Designing a small binder for 6-carboxy-5,6,7,8-tetrahydropterin synthase

How can a small protein displace water from a surface that mixes histidines, hydroxyl groups, exposed backbone and greasy side chains? Buried polar groups need new partners, and nonpolar ones need a close fit. This is the problem posed by our site on 6-carboxy-5,6,7,8-tetrahydropterin synthase, from an unclassified alphaproteobacterium. All structures and binding effects here are computed, not measured.

Target sequence: MFEISATASFEASHYIEADKGAPHYKRVHGHSFVVTAAVASQHPDADGWVMDLGALEGLLKRTLAELDHSVLNEIPGLEKPTFEHILLWIEAKMKAEGVKPSRLEIERPTLKQRAIYTPR

Starting binder, 89 residues: QNSSDDYYVEEPFFNPKKNKNGKITEVIVDARVYLKKLKELFSYKLIFKDIDLSLKELTKLIFDVLGSEEFLTRSGGYIILEGYSIEIR

Folding the sequences together gives this model.
């Protein structure tokens, strides 16, 4: 089993439902996020690779560009923008481009908190 | 221009004031910026006044400020970006 990966980042904000009596804008948080996407294959193709690494990186960067500088809660499907929901959203976008990730990771790097998603 | 390789951002928004149309007219943002070259976290207050922005527009402006050369190379407590005067403490 061979695995290749690409890593890219984005910055976005999200809001948390306000405590009773508090306006929701009091709870808007912004973060940098680092995302890794991996693709795996049992055998290299005719060119000797799992897939073009530049294509994987380009797809990841285009996908994260939809999240970058945004309010995640306002993106359809990310109304509750947990790490898990963000990773599922990214998977869906990559699959729509014909790429099935074998592993996705998201991290808030200064807090060193991360989630790992292994589809299937 | 800043890149994601030079810093990471973590910050909540505080106490936005809104007009009758629900637009944000002023807000103070605590920005925690990790500068990778210094391996250190710095705190700033970004003070936005005399604005008329949705949350989406404000979010974009905040990250435009934090990623800007104007922010990084500032010599005073104010910068001008995208037509806005932003106080930085």

The binder's first strand pairs with the target's backbone at V28, G30 and S32, and a binder helix lies alongside. Each mutant is made from, and compared with, the best design so far, called the baseline. All changes are in the binder.

What happens with E10A in the first strand and G22M in the third?

Prediction: Binding is reduced, and the mutant has no reliable placement on the target. In the baseline, binder E10 hydrogen-bonds to target T110 and touches L111, while binder G22 makes no lasting contact. Alanine cannot supply that bond, though replacing a flexible glycine could also matter.

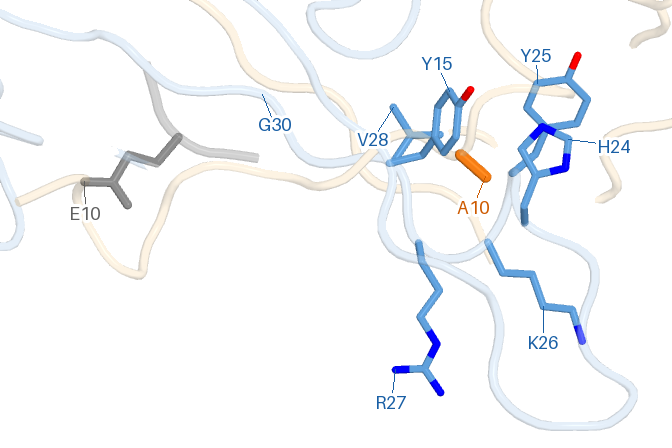
E10A overlaid on the earlier pose, with target Y25, V28 and G30 among the residues drawn; the old side chain is gray, the new one orange and the target blue. Dashes in these pictures mark polar contacts in a single prediction; the text goes by what most predictions agree on, which may be fewer bonds.

How about Y34L in the third strand with L55F in the helix?

Prediction: Affinity falls sharply, leaving the binding mode uncertain. Binder Y34 rests on target T110, and binder L55 nestles among target Y15, Y25, V28 and V71. A phenyl ring may be too bulky there, but the loss of the tyrosine may contribute.

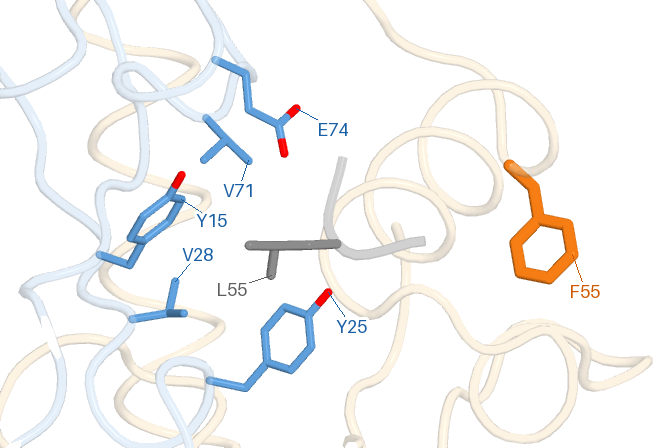
L55F overlaid on the earlier pose, near target Y15, Y25, V28 and V71.

What if G22F is paired with F63L in the helix?

Prediction: The complex is destabilized, with no dependable geometry. Binder F63 spreads across target E11, A12, G30 and H69, a stretch that leucine may cover poorly. Glycine 22 is again replaced, so the cause is ambiguous.

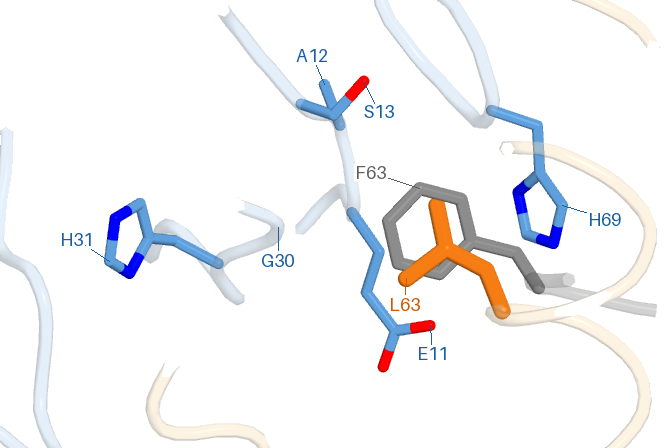
F63L beside target E11, A12, G30 and H69.

What do K18R and I80K, in the second and fifth strands, do?

Prediction: Binding is essentially unchanged, so the baseline stays. Arginine keeps the lysine's contact with target Y25 and adds a hydrogen bond to the backbone of target P23, without evident benefit. Binder position 80 stays out of the interface.

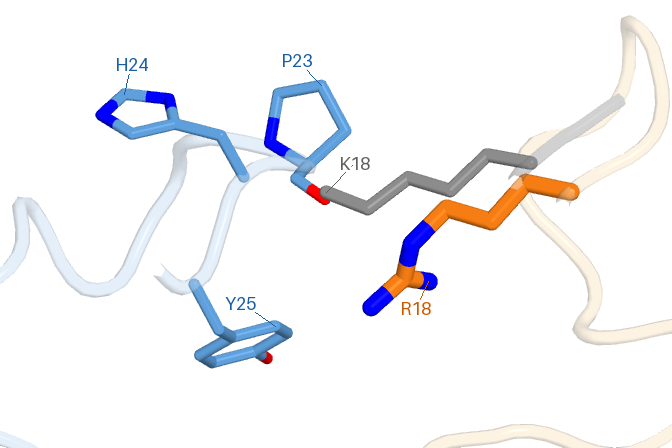
K18R near target P23, H24 and Y25.

How does the binder respond to E11F in the first strand together with K18V?

Prediction: Binding is improved, and this mutant becomes the baseline. Binder position 11 keeps its backbone pairing with target G30, and the new ring also lies against that glycine, whose lack of a side chain leaves room for a flat group. Binder V18 still touches target Y25. Trading charges for nonpolar surface plausibly helps, although the two changes share the credit.

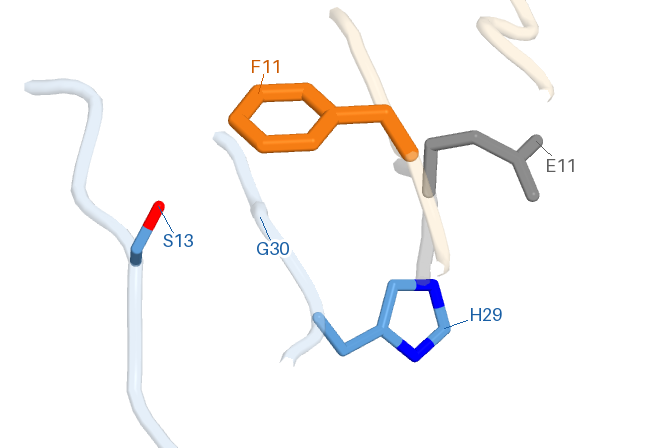
E11F near target S13, H29 and G30.

What follows from F14L in the first strand and D64S in the helix?

Prediction: Affinity rises, and both changes are carried forward. Neither position holds a steady target contact before or after; the starting hydrogen bond from binder D64 to target H69 has already gone. Elsewhere, binder F11 gains target H29 and binder T59 regains target S70, so the effect may be indirect.

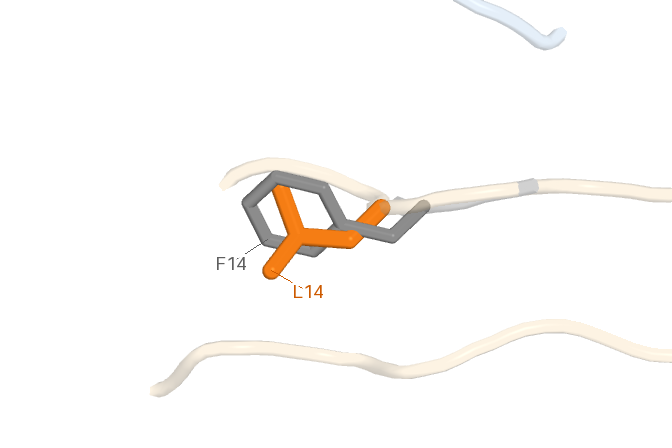
F14L, with no target residue near enough to draw.

What about P16K in a loop with I24A in the third strand?

Prediction: The pair greatly weakens binding, and no convincing docked arrangement emerges. In the baseline, binder P16 and I24 both press on target Y25, and the proline also meets K26. A flexible lysine and a small alanine probably cradle that tyrosine less well.

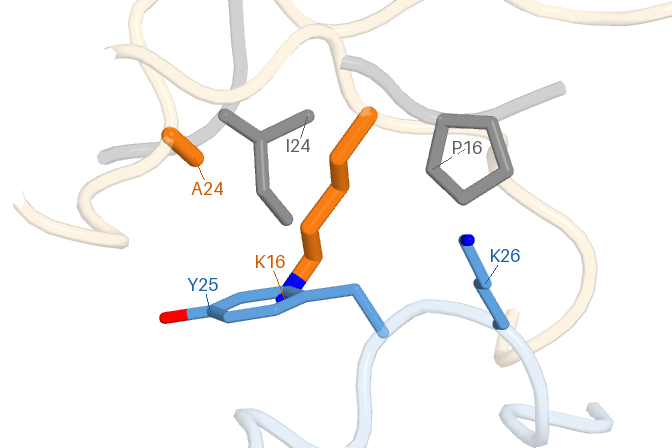
P16K and I24A overlaid on the earlier pose, near target Y25 and K26.

What happens when E10M accompanies F63A?

Prediction: Binding is strongly reduced. Methionine still touches target H31 and L111 but lacks the glutamate's hydrogen bond to T110. Binder A63 reaches only target H69, giving up E11 and A12. Either the lost bond or the uncovered surface could be costly.

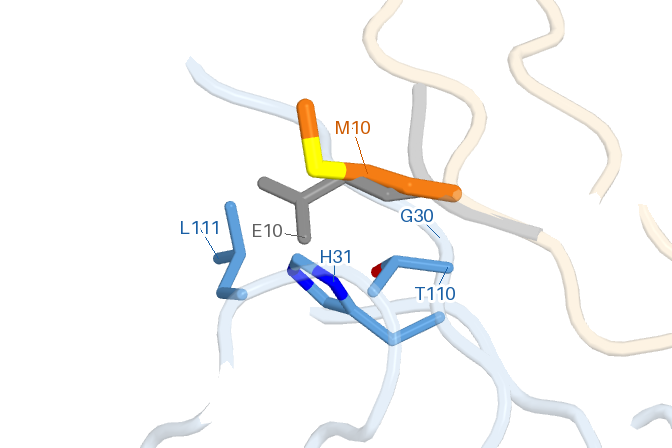
E10M among target G30, H31, T110 and L111.

How do the helix changes T59F and F63M fare?

Prediction: They destabilize the complex severely. Binder T59 hydrogen-bonds to target S13 and fits against S70 and V71. Phenylalanine loses these interactions and instead lies over target E11, A12, S13 and H69, while binder M63 loses target A12. A small hydroxyl-bearing residue seems better suited to position 59, though it is not changed alone.

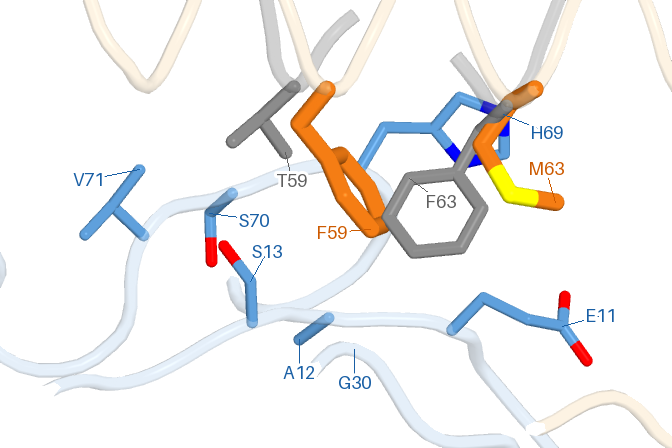
T59F and F63M near target E11, A12, S13, H69, S70 and V71.

What does P12A, in the first strand, do alone?

Prediction: It strengthens binding and joins the baseline. Both residues merely graze target V28 and H29, and binder Y34 recovers its contact with target T110. Alanine restores a backbone NH and frees a torsion that proline restricts, which may let the pairing strand settle better.

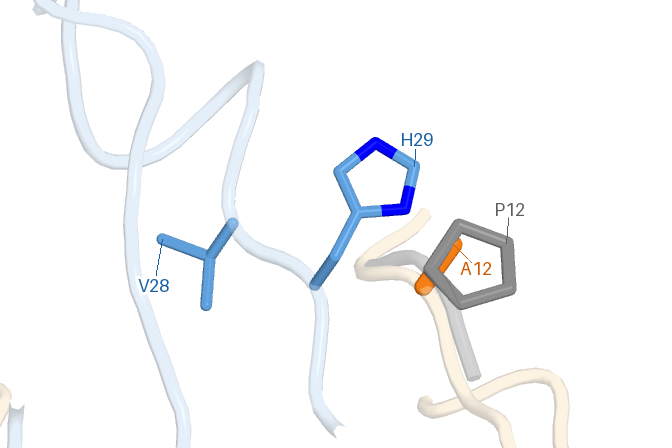
P12A near target V28 and H29.

What if the neighboring positions take A12I and F13I?

Prediction: Affinity falls. Binder I12 now sits against target H29, and binder I13 preserves both backbone pairing and side-chain contact with target V28. Binder Y7 loses target E11, and binder P16 loses target Y25. The local contacts do not explain the decline.

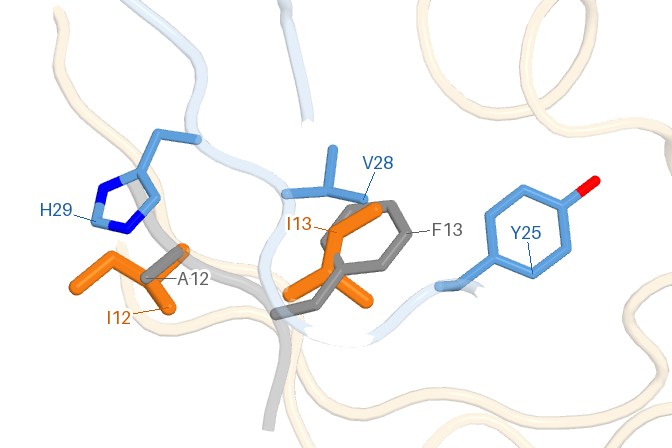
A12I and F13I near target Y25, V28 and H29.

How about L55Q and F63E in the helix?

Prediction: Binding is greatly reduced, and the binder's position becomes uncertain. Glutamine replaces a leucine surrounded by target tyrosines and valines, and glutamate puts a negative charge near target E11. Burying these polar groups would probably be expensive.

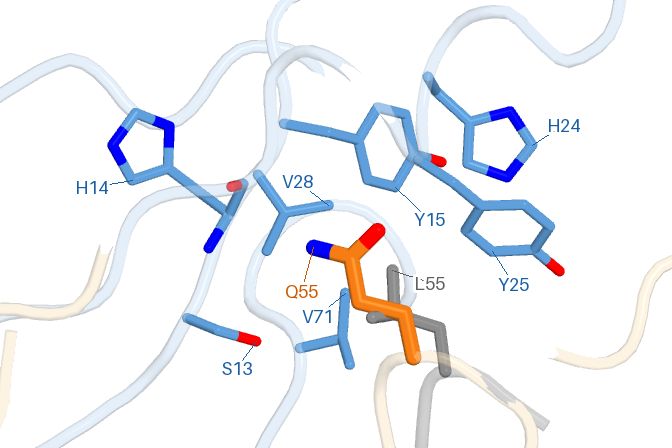
L55Q overlaid on the earlier pose, near target Y15, Y25, V28 and V71.

What comes of Y7T and E10D in the first strand?

Prediction: Affinity holds about level, and neither change is kept. Threonine gives up the tyrosine's hydrogen bond and packing with target E11. Aspartate loses the packing on target H31 and L111 but retains the baseline's hydrogen bonds to H31 and T110, suggesting that the carboxylate matters more than its reach.

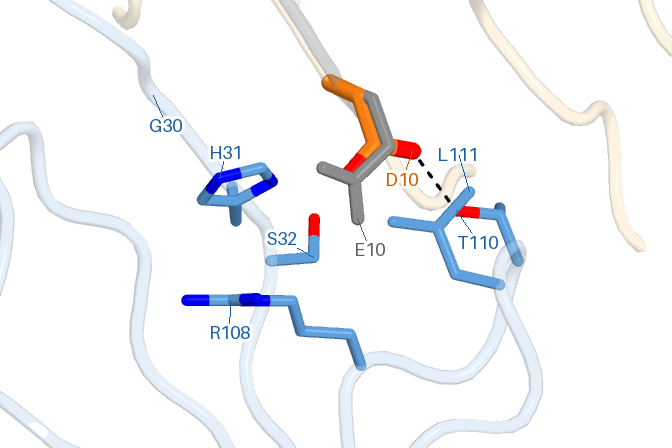
E10D near target H31, T110 and L111.

What results from F11L with F63M?

Prediction: The combination weakens binding. Binder L11 stays paired with and packed against target G30 but no longer touches H29, while binder M63 loses target A12. Each change removes a flat ring.

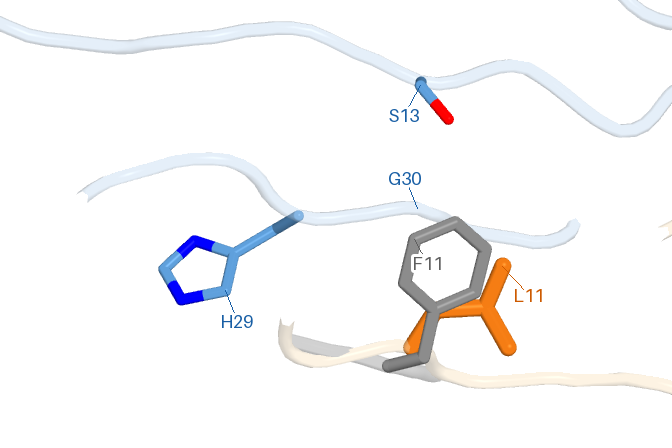
F11L from the double mutant, near target S13, H29 and G30.

And F11L on its own?

Prediction: Binding is again reduced. Leucine keeps target G30 and misses H29, just as before. This change is therefore sufficient for a loss, probably because the broader aromatic face covers both residues. The separate cost of F63M remains unclear.

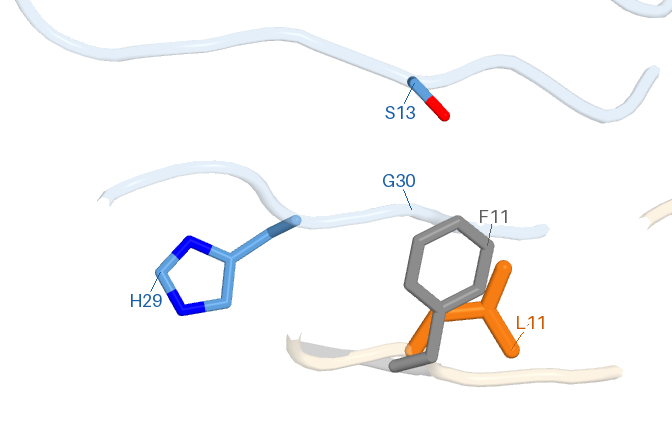
F11L as a single change, near target S13, H29 and G30.

What happens with Y8R in the first strand and P16S in the loop?

Prediction: The complex is destabilized. Arginine retains the tyrosine's contacts with target S32 and P109 but loses V34. Serine exchanges the proline's packing on target Y25 and K26 for a hydrogen bond to the Y25 backbone, which apparently does not repay the lost nonpolar contact.

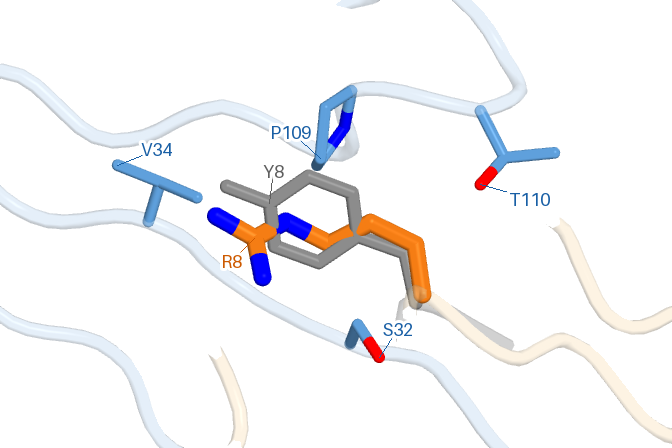
Y8R near target S32, V34, P109 and T110.

How does Y7H fare with K60L in the helix?

Prediction: Affinity drops. Histidine lets go of target E11, leucine moves against target H69, which the lysine only brushed, and binder T59 loses target S70 and V71. Since the mutant containing Y7T also loses E11 without penalty, a disturbed helix may be the better explanation.

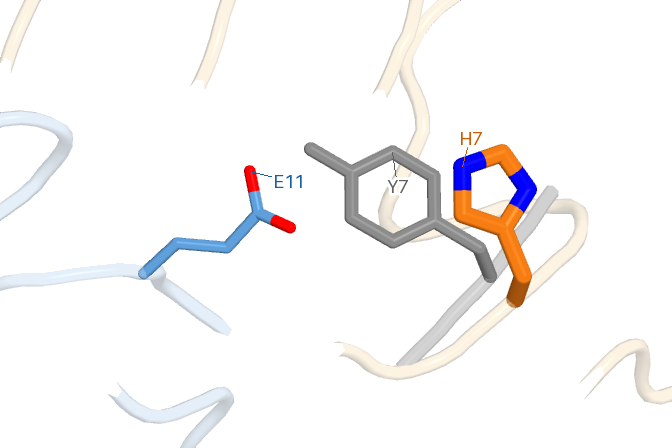
Y7H near target E11.

What about S4A near the N-terminus with L55G?

Prediction: Binding is weakened by a large margin. Alanine loses the serine's hydrogen bond to target S9. Glycine makes a backbone hydrogen bond to target Y25 but vacates the leucine's nonpolar pocket, and it may also loosen the helix. That makes L55G the likelier cause.

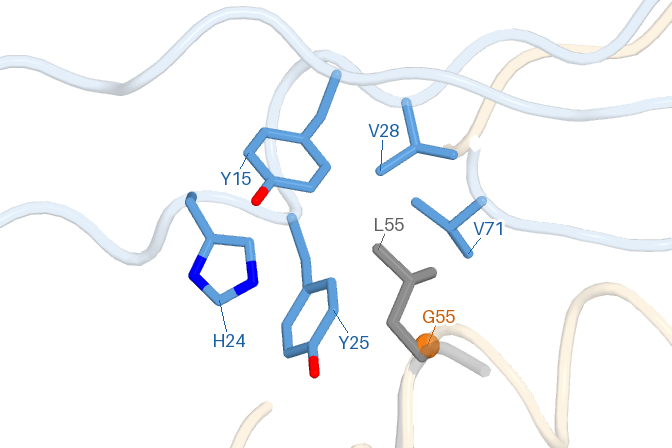
L55G near target Y15, Y25, V28 and V71.

What does Y7F do alone?

Prediction: Binding is about the same, and the change is not kept. Without the hydroxyl, the ring loses its hydrogen bond to target E11 and only skims E11 and S32. That bond appears dispensable.

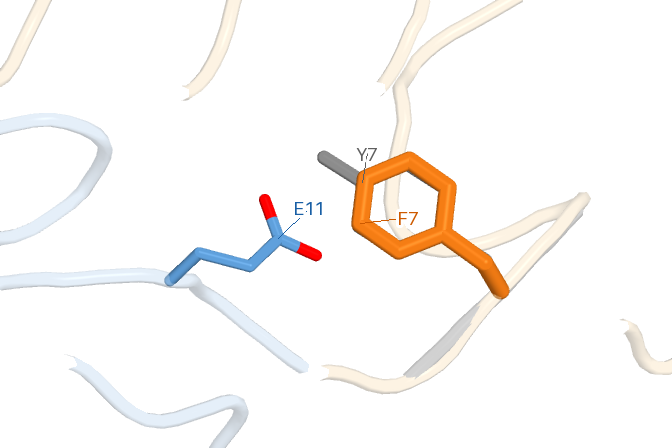
Y7F near target E11.

The best design overall carries E11F, P12A, F14L, K18V and D64S. Its modelled interface is confident, and its predicted binding is far better than at the start.

Final sequence: QNSSDDYYVEFAFLNPKVNKNGKITEVIVDARVYLKKLKELFSYKLIFKDIDLSLKELTKLIFSVLGSEEFLTRSGGYIILEGYSIEIR

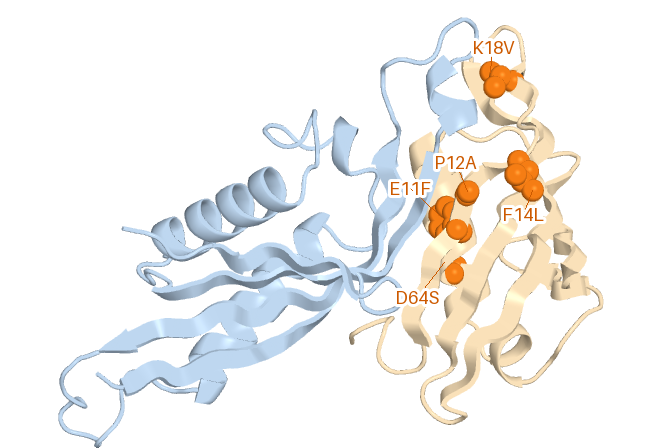
The final complex, with the target pale blue, the binder pale orange and side chains that differ from the start as orange spheres.

What, then, does this target want? The predictions favor a binder strand paired with target V28, G30 and S32, with phenylalanine rather than leucine at binder position 11, over target H29 and G30, and alanine rather than proline at 12. Binder position 7 is more forgiving.

The remaining preferences rest on paired changes and are less certain. On the strand, the predictions favor tyrosine at 8 against target V34 and P109, and a carboxylate at 10 for target H31 and T110. Around target Y25, they favor nonpolar packing from binder P16 and I24. On the helix, they favor leucine at 55 among target Y15, Y25, V28 and V71, threonine at 59 for target S13, and phenylalanine at 63 over target A12 and H69. They argue against enlarging, emptying or making polar the side chain at 55, putting bulk at 59, shrinking or charging 63, and trading close packing for an extra hydrogen bond.